# Reading mutations in a minibinder for the P-II protein

The target is nitrogen regulatory protein P-II from Bacteroidota.

Target sequence: MKLLIVTAIAECRNVVGVVFERRGIRKYSIVPISGVSLEETRQLTDNWFGGPSGVDRFESVMLFCFTEEGIADAVLSELEHFNQEEKPDFPVRGLVLPVERSI

Starting binder, 92 residues: GKVEVDVKIKVDMKNLSDKEKKIAEEKAKDAEKNLKKLAKRLLKRGKSEEEAKKKTAANAALILDHISGGKSDASVLITVGNHSIRLRHTAN

In silico complex, binder last:
Amino acid sequence: MKLLIVTAIAECRNVVGVVFERRGIRKYSIVPISGVSLEETRQLTDNWFGGPSGVDRFESVMLFCFTEEGIADAVLSELEHFNQEEKPDFPVRGLVLPVERSI
Amino acid sequence: GKVEVDVKIKVDMKNLSDKEKKIAEEKAKDAEKNLKKLAKRLLKRGKSEEEAKKKTAANAALILDHISGGKSDASVLITVGNHSIRLRHTAN
């Protein structure tokens, strides 16, 4: 079992949701987040914590689910492909973590 | 007096149940809102009207077929200033 986590600006949450659902993810959580950055020259492409803040505040979301490795890898590959092909100003970020224990 | 942004999604409802119609309407309204906000944010960050339109259209293309679960034709018209683009999804 893996924990799949994806972050995006709030305006792009529908893209991530569609990718999850297309890959068979039937249950996932969406959490509103805000990013804080203290660096004035922070590039817009680094949005792991909800994008640049302190100067401009970005509304972002974190989507997460528990799924199998194959599905998680497929989702990350599709989102990476989207970033590479469309070169969005606000790239989607994602990671996969092993689940050591669950109940 | 700034750049006009509009996003309009139309979904062919004839093959949808009453429940499915309600879901499709809610998804379309949510998508319109988020796509409009994306275009406005791109303009605020210095993108041209044409670039904002194109990048917004790329997002729209990924979500358009999902609005009705692929059961119905759908389209979106994106207008950013004097630039417009229409995308269509045909049901399978």
């Amino acid at each position: 079992m893996k924990l799949l986590i994806v972050t995006a600006i709030a305006e792009c949450r529908n893209v991530v949701g569609v990718v999850f659902e297309r890959r068979g993810i039937r249950k996932y959580s969406i959490v509103p987040i805000s990013g804080v950055s203290l660096e004035e020259t922070r590039q817009l492409t680094d949005n792991w914590f909800g994008g640049p803040s302190g100067v401009d505040r970005f509304e972002s979301v974190m989507l997460f689910c528990f799924t199998e490795e194959g599905i998680a890898d497929a989702v990350l590959s599709e989102l990476e492909h989207f970033n590479q092909e469309e070169k969005p100003d606000f790239p989607v970020r994602g990671l996969v973590l092993p689940v050591e224990r669950s109940i | 007096g700034k750049v006009e942004v509009d996003v309009k999604i139309k979904v062919d409802m004839k093959n949808l149940s009453d429940k499915e119609k309600k879901i499709a309407e809610e998804k379309a309204k949510d998508a319109e809102k988020n796509l409009k906000k994306l275009a406005k944010r791109l303009l605020k960050r210095g993108k041209s009207e044409e670039e904002a339109k194109k990048k917004t259209a790329a997002n729209a293309a990924l979500i358009l077929d999902h609005i009705s679960g692929g059961k119905s034709d759908a389209s979106v018209l994106i207008t950013v200033g004097n630039h417009s683009i229409r995308l269509r999804h045909t049901a399978n």

Every structure and outcome here reflects a computational view of the interface, not a laboratory measurement.

## Arg41 to Gln, Leu62 to Thr

Is this mutant expected to bind better or worse than its parent, the best design so far?

Prediction: Worse; binding drops.

The binder's Arg41, in helix 1, forms a salt bridge with target Glu11 and rests against Phe58 and Phe90. Leu62, in helix 2, meets target Val15 and Phe82. The mutant has no reliable modelled position, and either the lost charge or the added polarity could be responsible.

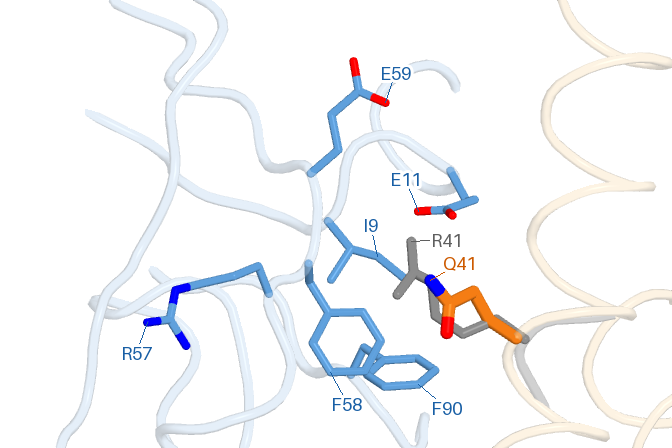
Arg41 to Gln near Glu11, Phe58 and Phe90, with the old side chain gray, the new one orange and target residues blue. Only one of the repeated predictions is pictured each time, with dashes for its possible hydrogen bonds; some don't hold up in repeat predictions, and the text doesn't count them.

## Lys37 to Tyr, Leu38 to Asn

Is this pair neutral for binding?

Prediction: No, it is highly detrimental.

Both original residues touch target Glu11, and Leu38 also reaches Cys12 and Phe90. The mutant cannot be placed with confidence. Small, polar Asn may fill Leu38's space poorly, though Tyr37 could also contribute.

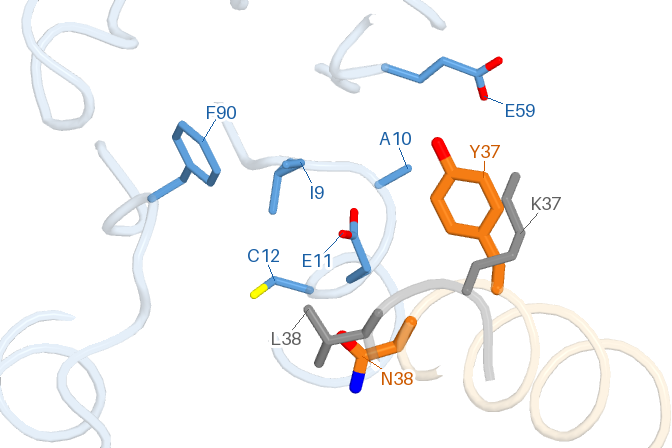
Leu38 to Asn and Lys37 to Tyr near target Glu11, Cys12 and Phe90.

## Arg41 to Glu, Ala58 to Leu

Should these mutations be avoided?

Prediction: Yes, binding falls sharply.

No dependable pose emerges. Glu41 puts a negative charge where Arg paired with target Glu11, while Leu58 adds bulk where Ala sat against target Glu86. Repulsion and crowding are both plausible.

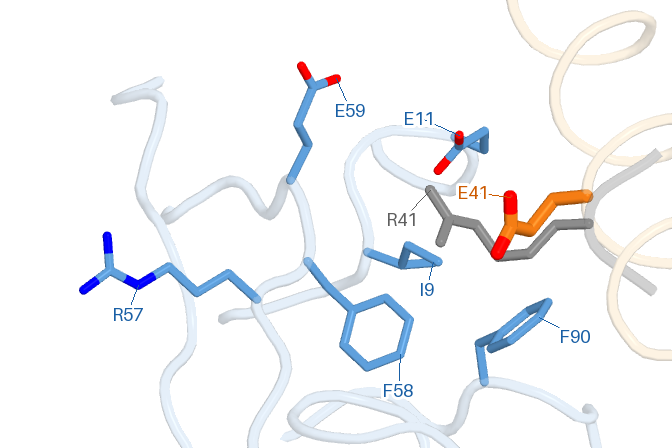
Arg41 to Glu near target Glu11, Phe58 and Phe90.

## Leu38 to Val, Arg45 to Lys

Does this pair enhance affinity, reduce it or leave it alone?

Prediction: Strongly affinity-reducing.

Both swaps look conservative, yet the binder's placement becomes uncertain. Val may fall short of Leu38's target partners Cys12 and Phe90. Lys keeps the charge of Arg45 but lacks its flat tip, at a site bordering target Leu44, Phe58 and Phe90.

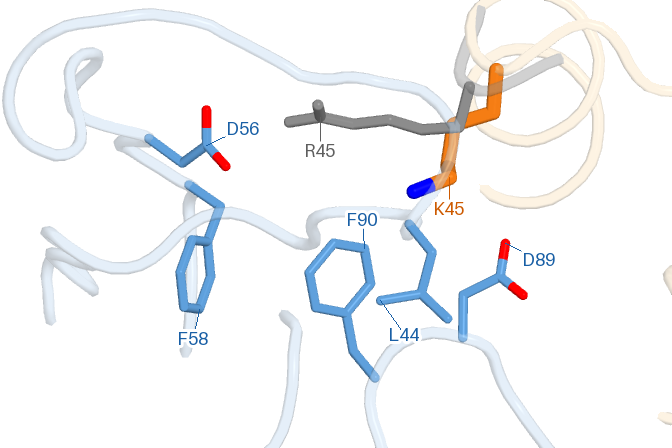
Arg45 to Lys near target Leu44, Phe58 and Phe90.

## Lys2 to Pro, Glu25 to Lys

If you ordered this mutant, would it outdo the parent?

Prediction: No, it binds about the same.

Neither position touches the target consistently, before or after, which probably explains the tolerance. Elsewhere, the binder's Leu38 and Leu42 lose contact with target Phe90, and Ile63 with Val18, at no evident cost.

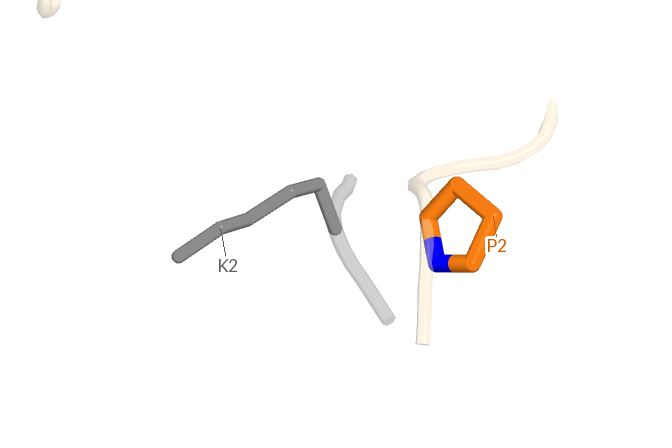
Lys2 to Pro, with no target residue close enough to draw.

## Arg45 to Ala, His66 to Asn

Does binding stay level with these mutations?

Prediction: Yes, they are neutral together.

Ala45 keeps target Leu44 but gives up Phe58 and Phe90. Asn66, in helix 2, preserves the histidine's contact with target Val18 and hydrogen bond to Glu21. The binder's Ala58 and Asn59 lose their packing, too. Arg45's long side chain appears dispensable here.

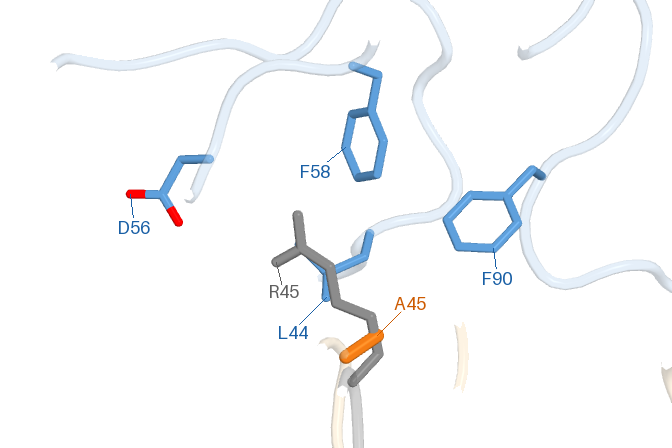
Arg45 to Ala near target Leu44, Phe58 and Phe90.

## Ile63 to Lys

Is this a mutation to steer clear of?

Prediction: Yes, binding drops steeply.

Ile63, in helix 2, lies against target Asn14, Val15 and Val18. Lys alone is enough to leave the complex without a trustworthy pose. This largely nonpolar surface probably favors a compact, branched hydrophobic side chain over a long, charged one.

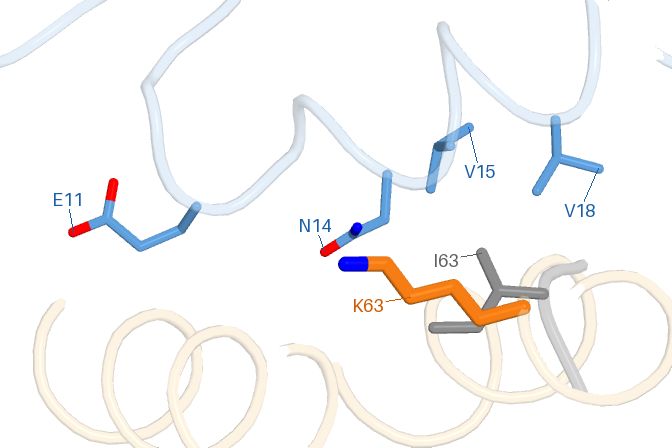
Ile63 to Lys, overlaid on the parent's pose, near target Asn14, Val15 and Val18.

## Glu49 to Pro, Leu62 to Val

How would you categorise this pair's effect on affinity?

Prediction: Affinity-enhancing.

Val62 retains target Val15 and Phe82 with less bulk. Position 49 makes no lasting target contact, though Pro may steady the start of helix 2. The binder's His66 gains target Arg22 but loses its hydrogen bond to Glu21, and Leu42 and Ile63 shed some packing. Neither mutation can be credited alone; both enter the new parent.

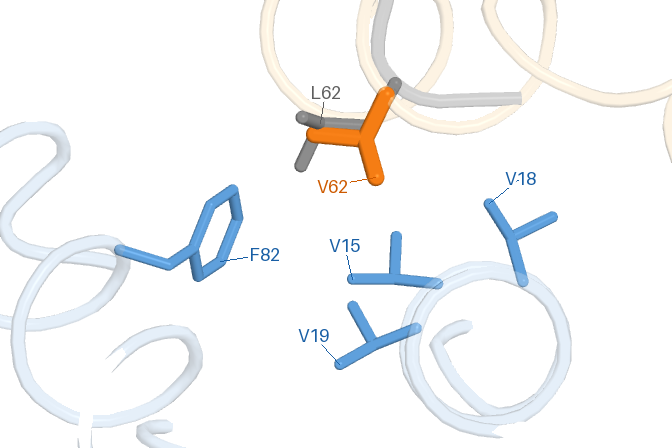
Leu62 to Val near target Val15, Val18 and Phe82.

## Lys47 to Arg

Would this mutant bind better or worse than the new parent?

Prediction: Better; binding improves.

Either residue, in the loop between helices 1 and 2, forms a salt bridge with target Asp89. The contacts therefore leave the gain unexplained, although Arg's broad, charged tip may engage the carboxylate more favorably. Arg47 is carried forward.

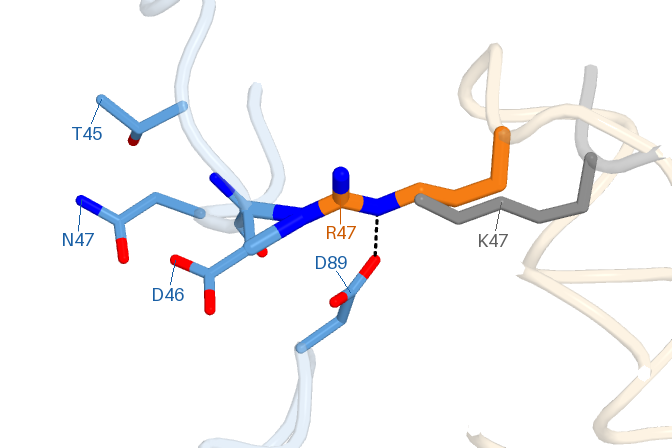
Lys47 to Arg near target Asp46 and Asp89.

## Arg45 to Leu, Asn59 to Trp

Is this change a neutral one?

Prediction: No, it harms binding greatly.

Leu45 keeps target Phe90. Trp59, in helix 2, extends beyond Asn's partner Val15 to target Cys12, Phe82, Pro88 and Val92. Since position 45 tolerated Ala earlier, an oversized Trp is the likelier culprit. More contact need not mean a better fit.

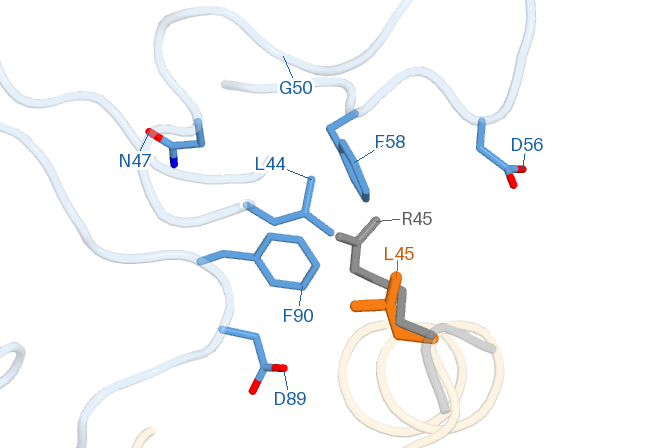
Arg45 to Leu near target Leu44, Phe58 and Phe90.

## Arg41 to Glu

Should this mutation be avoided on its own?

Prediction: Yes, binding drops.

Glu41 still touches target Phe90, but the salt bridge with Glu11 gives way to neighboring negative charges. With nothing else mutated, this is direct evidence that the position favors Arg, probably for its positive charge.

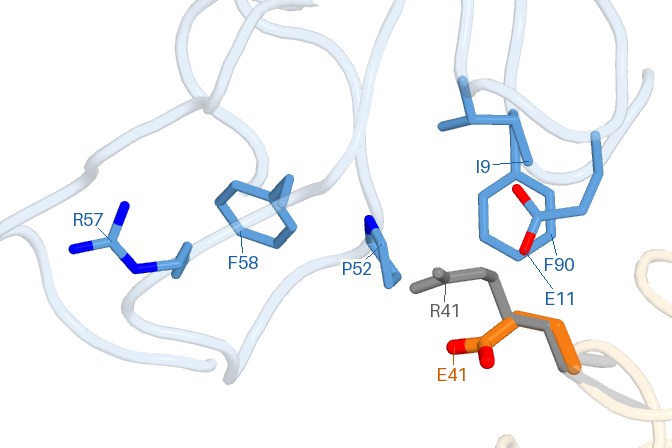
Arg41 to Glu near target Glu11 and Phe90.

## Arg47 to Lys, Val62 to Tyr

Is this combination affinity-enhancing, affinity-reducing or neutral?

Prediction: Affinity-reducing, by a wide margin.

Lys47 still pairs with target Asp89 but undoes an earlier gain. Tyr62 adds target Val19 to Val15 and Phe82, while the binder's Asn59 loses Val15. The large ring may wedge the helices apart, compounding the reversion.

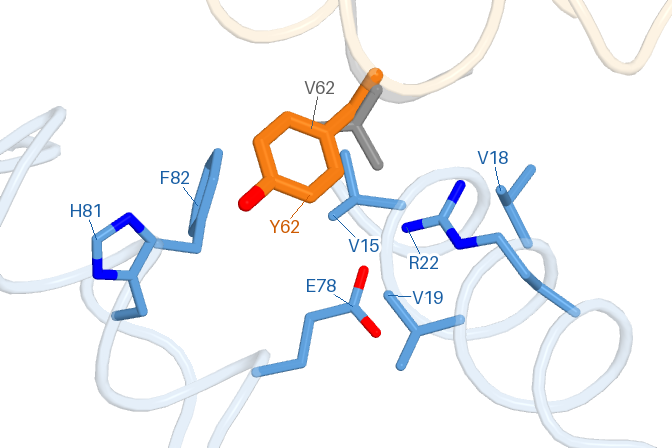
Val62 to Tyr near target Val15, Val19 and Phe82.

## Leu38 to Phe, Leu42 to Phe

Suppose you order this mutant: how does it compare with the parent?

Prediction: It binds much worse.

In the parent, Leu38 meets target Glu11 and Cys12, and Leu42 meets Asp89. The mutant finds no convincing pose. Rings on successive turns of helix 1 may crowd each other, even if either could fit alone.

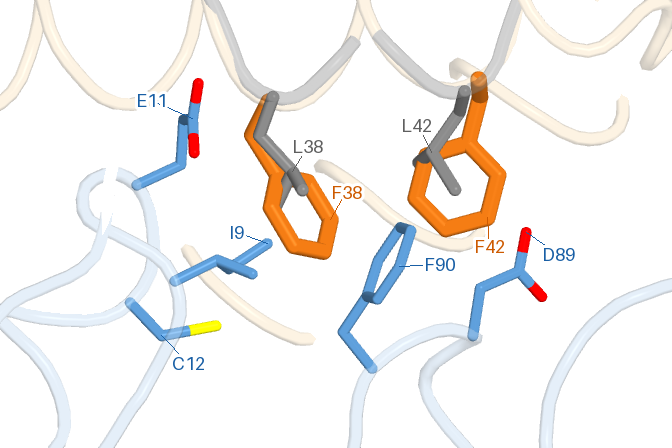
Leu38 to Phe and Leu42 to Phe near target Glu11, Cys12 and Asp89.

## Arg41 to Ser, Asn59 to Ser

Are these serines neutral for binding?

Prediction: No, they are very damaging.

Ser41 hydrogen-bonds to target Glu11 but loses the salt bridge and the packing against Phe90. Ser59 only grazes target Val15 and Phe82. Both side chains seem too short, although their effects cannot be separated.

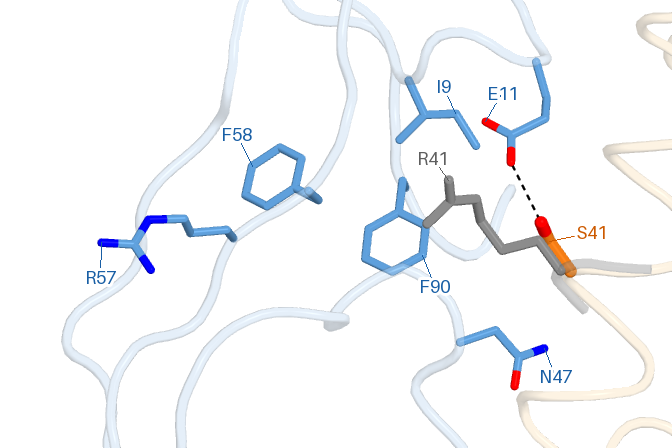
Arg41 to Ser near target Glu11 and Phe90.

## Leu38 to Tyr, Val62 to Ile

Is there reason to avoid this pair?

Prediction: Not necessarily; it is neutral.

Both keep their old partners, Tyr38 adding target Ile9 and Ile62 adding Val18, while the binder's Arg41 stops packing against Glu11. Position 38 can evidently hold a ring, at least alongside Ile62. The parent stays unchanged.

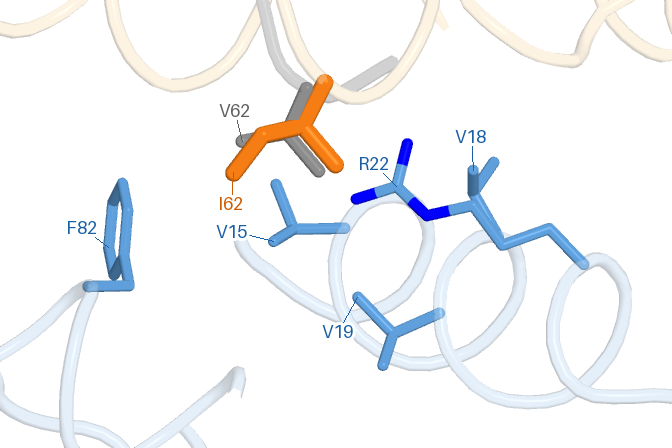
Val62 to Ile near target Val15, Val18 and Phe82.

## Lys37 to Tyr, Ala58 to His

Which way, if any, does affinity move?

Prediction: Sharply down.

Tyr37 still touches target Glu11, and His58 still touches Phe82 and Glu86, but the binder's Leu38 loses Cys12. That hardly explains so large a drop. Crowding at position 58, or losing a positive charge near Glu11, may contribute.

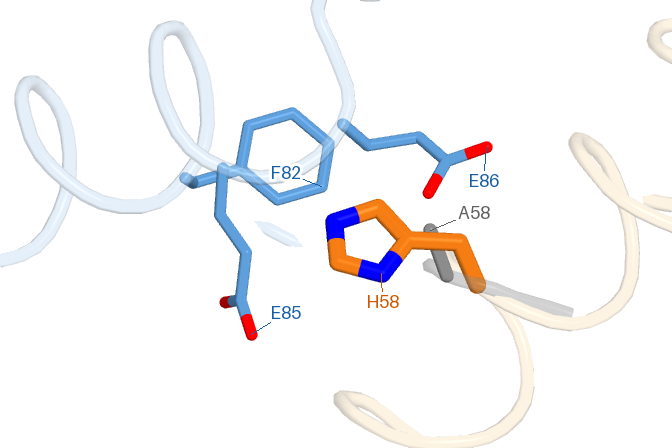
Ala58 to His near target Phe82 and Glu86.

## Asp30 to Phe, Ala58 to Asn

Would you expect tighter or weaker binding from this mutant?

Prediction: Far weaker.

Asp30, in helix 1, forms a salt bridge with target Arg13 and a hydrogen bond with Asn14; Phe merely leans on them. Asn58 hydrogen-bonds to target Glu86 but leaves Phe82. The binder also loses Lys27's bridge to Glu21, Asn34's bond to Asn14 and Leu38's contact with Cys12. The dismantled polar network is a likely cause.

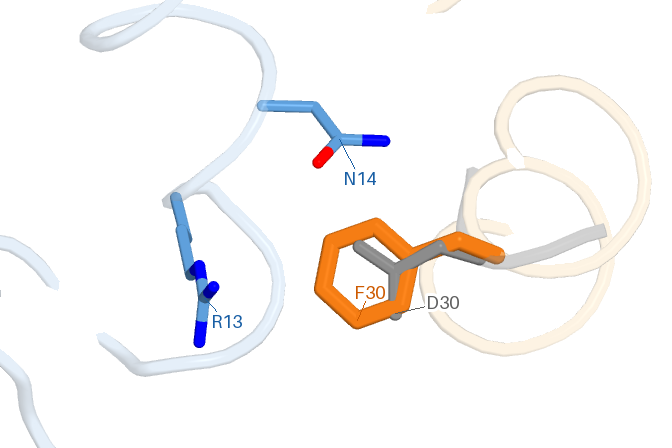
Asp30 to Phe near target Arg13 and Asn14.

## Lys55 to Phe, Ile63 to Met

Does this pair leave binding unchanged?

Prediction: No, it weakens binding severely.

Lys55, in helix 2, pairs with target Asp89 and hydrogen-bonds to the Lys87 backbone; Phe can do neither. Met lacks the branched shape that Ile63 presents to target Asn14 and Val15. Either loss could explain why the mutant's pose is uncertain.

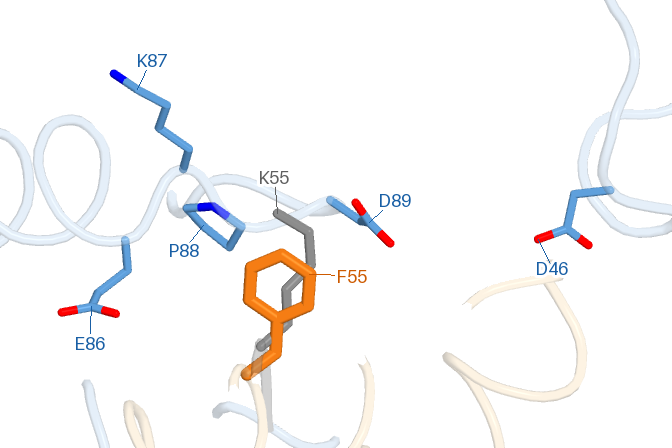
Lys55 to Phe near target Lys87, Pro88 and Asp89.

## Lys55 to Gln, Thr56 to Val

Should you stay away from these mutations?

Prediction: No, they boost binding.

Gln55 gives up the salt bridge and the Lys87 bond, instead resting on target Pro88 and hydrogen-bonding to both the backbone and side chain of Asp89. Position 56 stays clear of the target, and the binder's Leu42 regains Phe90. Well-placed hydrogen bonds may outweigh charge here, though Val56 could help from within the binder. Both are kept.

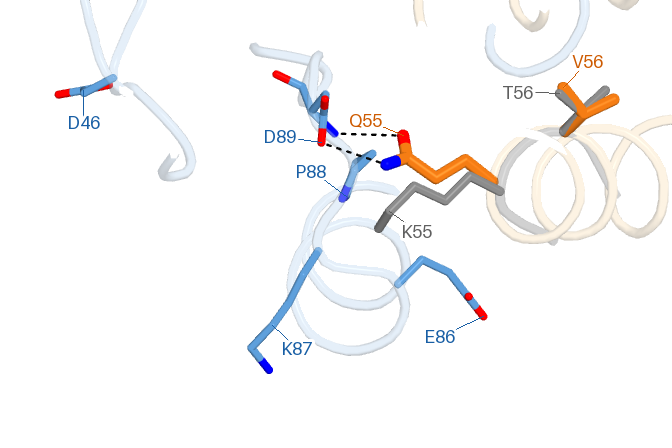
Lys55 to Gln and Thr56 to Val near target Lys87, Pro88 and Asp89.

## The resulting design

The best design carries Arg47, Pro49, Gln55, Val56 and Val62. It is predicted to bind far better than the start, with a confidently modelled interface.

Final sequence: GKVEVDVKIKVDMKNLSDKEKKIAEEKAKDAEKNLKKLAKRLLKRGRSPEEAKKQVAANAAVILDHISGGKSDASVLITVGNHSIRLRHTAN

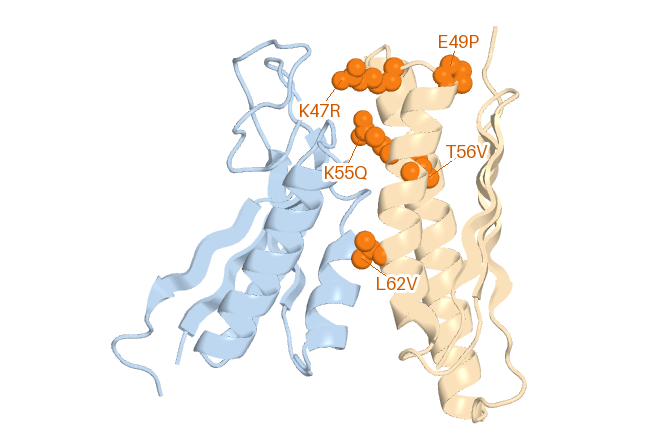
The final complex, target pale blue and binder pale orange, with side chains that differ from the start as orange spheres.

## What this target wants

Along binder helix 1, the predictions favor complementary polar groups: Arg41 for target Glu11, Asp30 for Arg13 and Asn14, and Asn34 for Asn14. Position 38 suits Leu or Tyr beside target Cys12, while position 45 can shrink to Ala.

At the target's Asp89 loop, they favor Arg47 over Lys, and a hydrogen-bonding Gln55, tested only with Val56.

Along helix 2, they favor modest side chains against target Val15 and Phe82: Ala58, Asn59, Val or Ile at 62, and Ile63.

The clearest things to avoid are Glu41 and Lys63, each predicted to weaken binding alone. Paired mutations also argue, less directly, against enlarging Ala58 or placing aromatic rings at 30, 55, 59 or 62.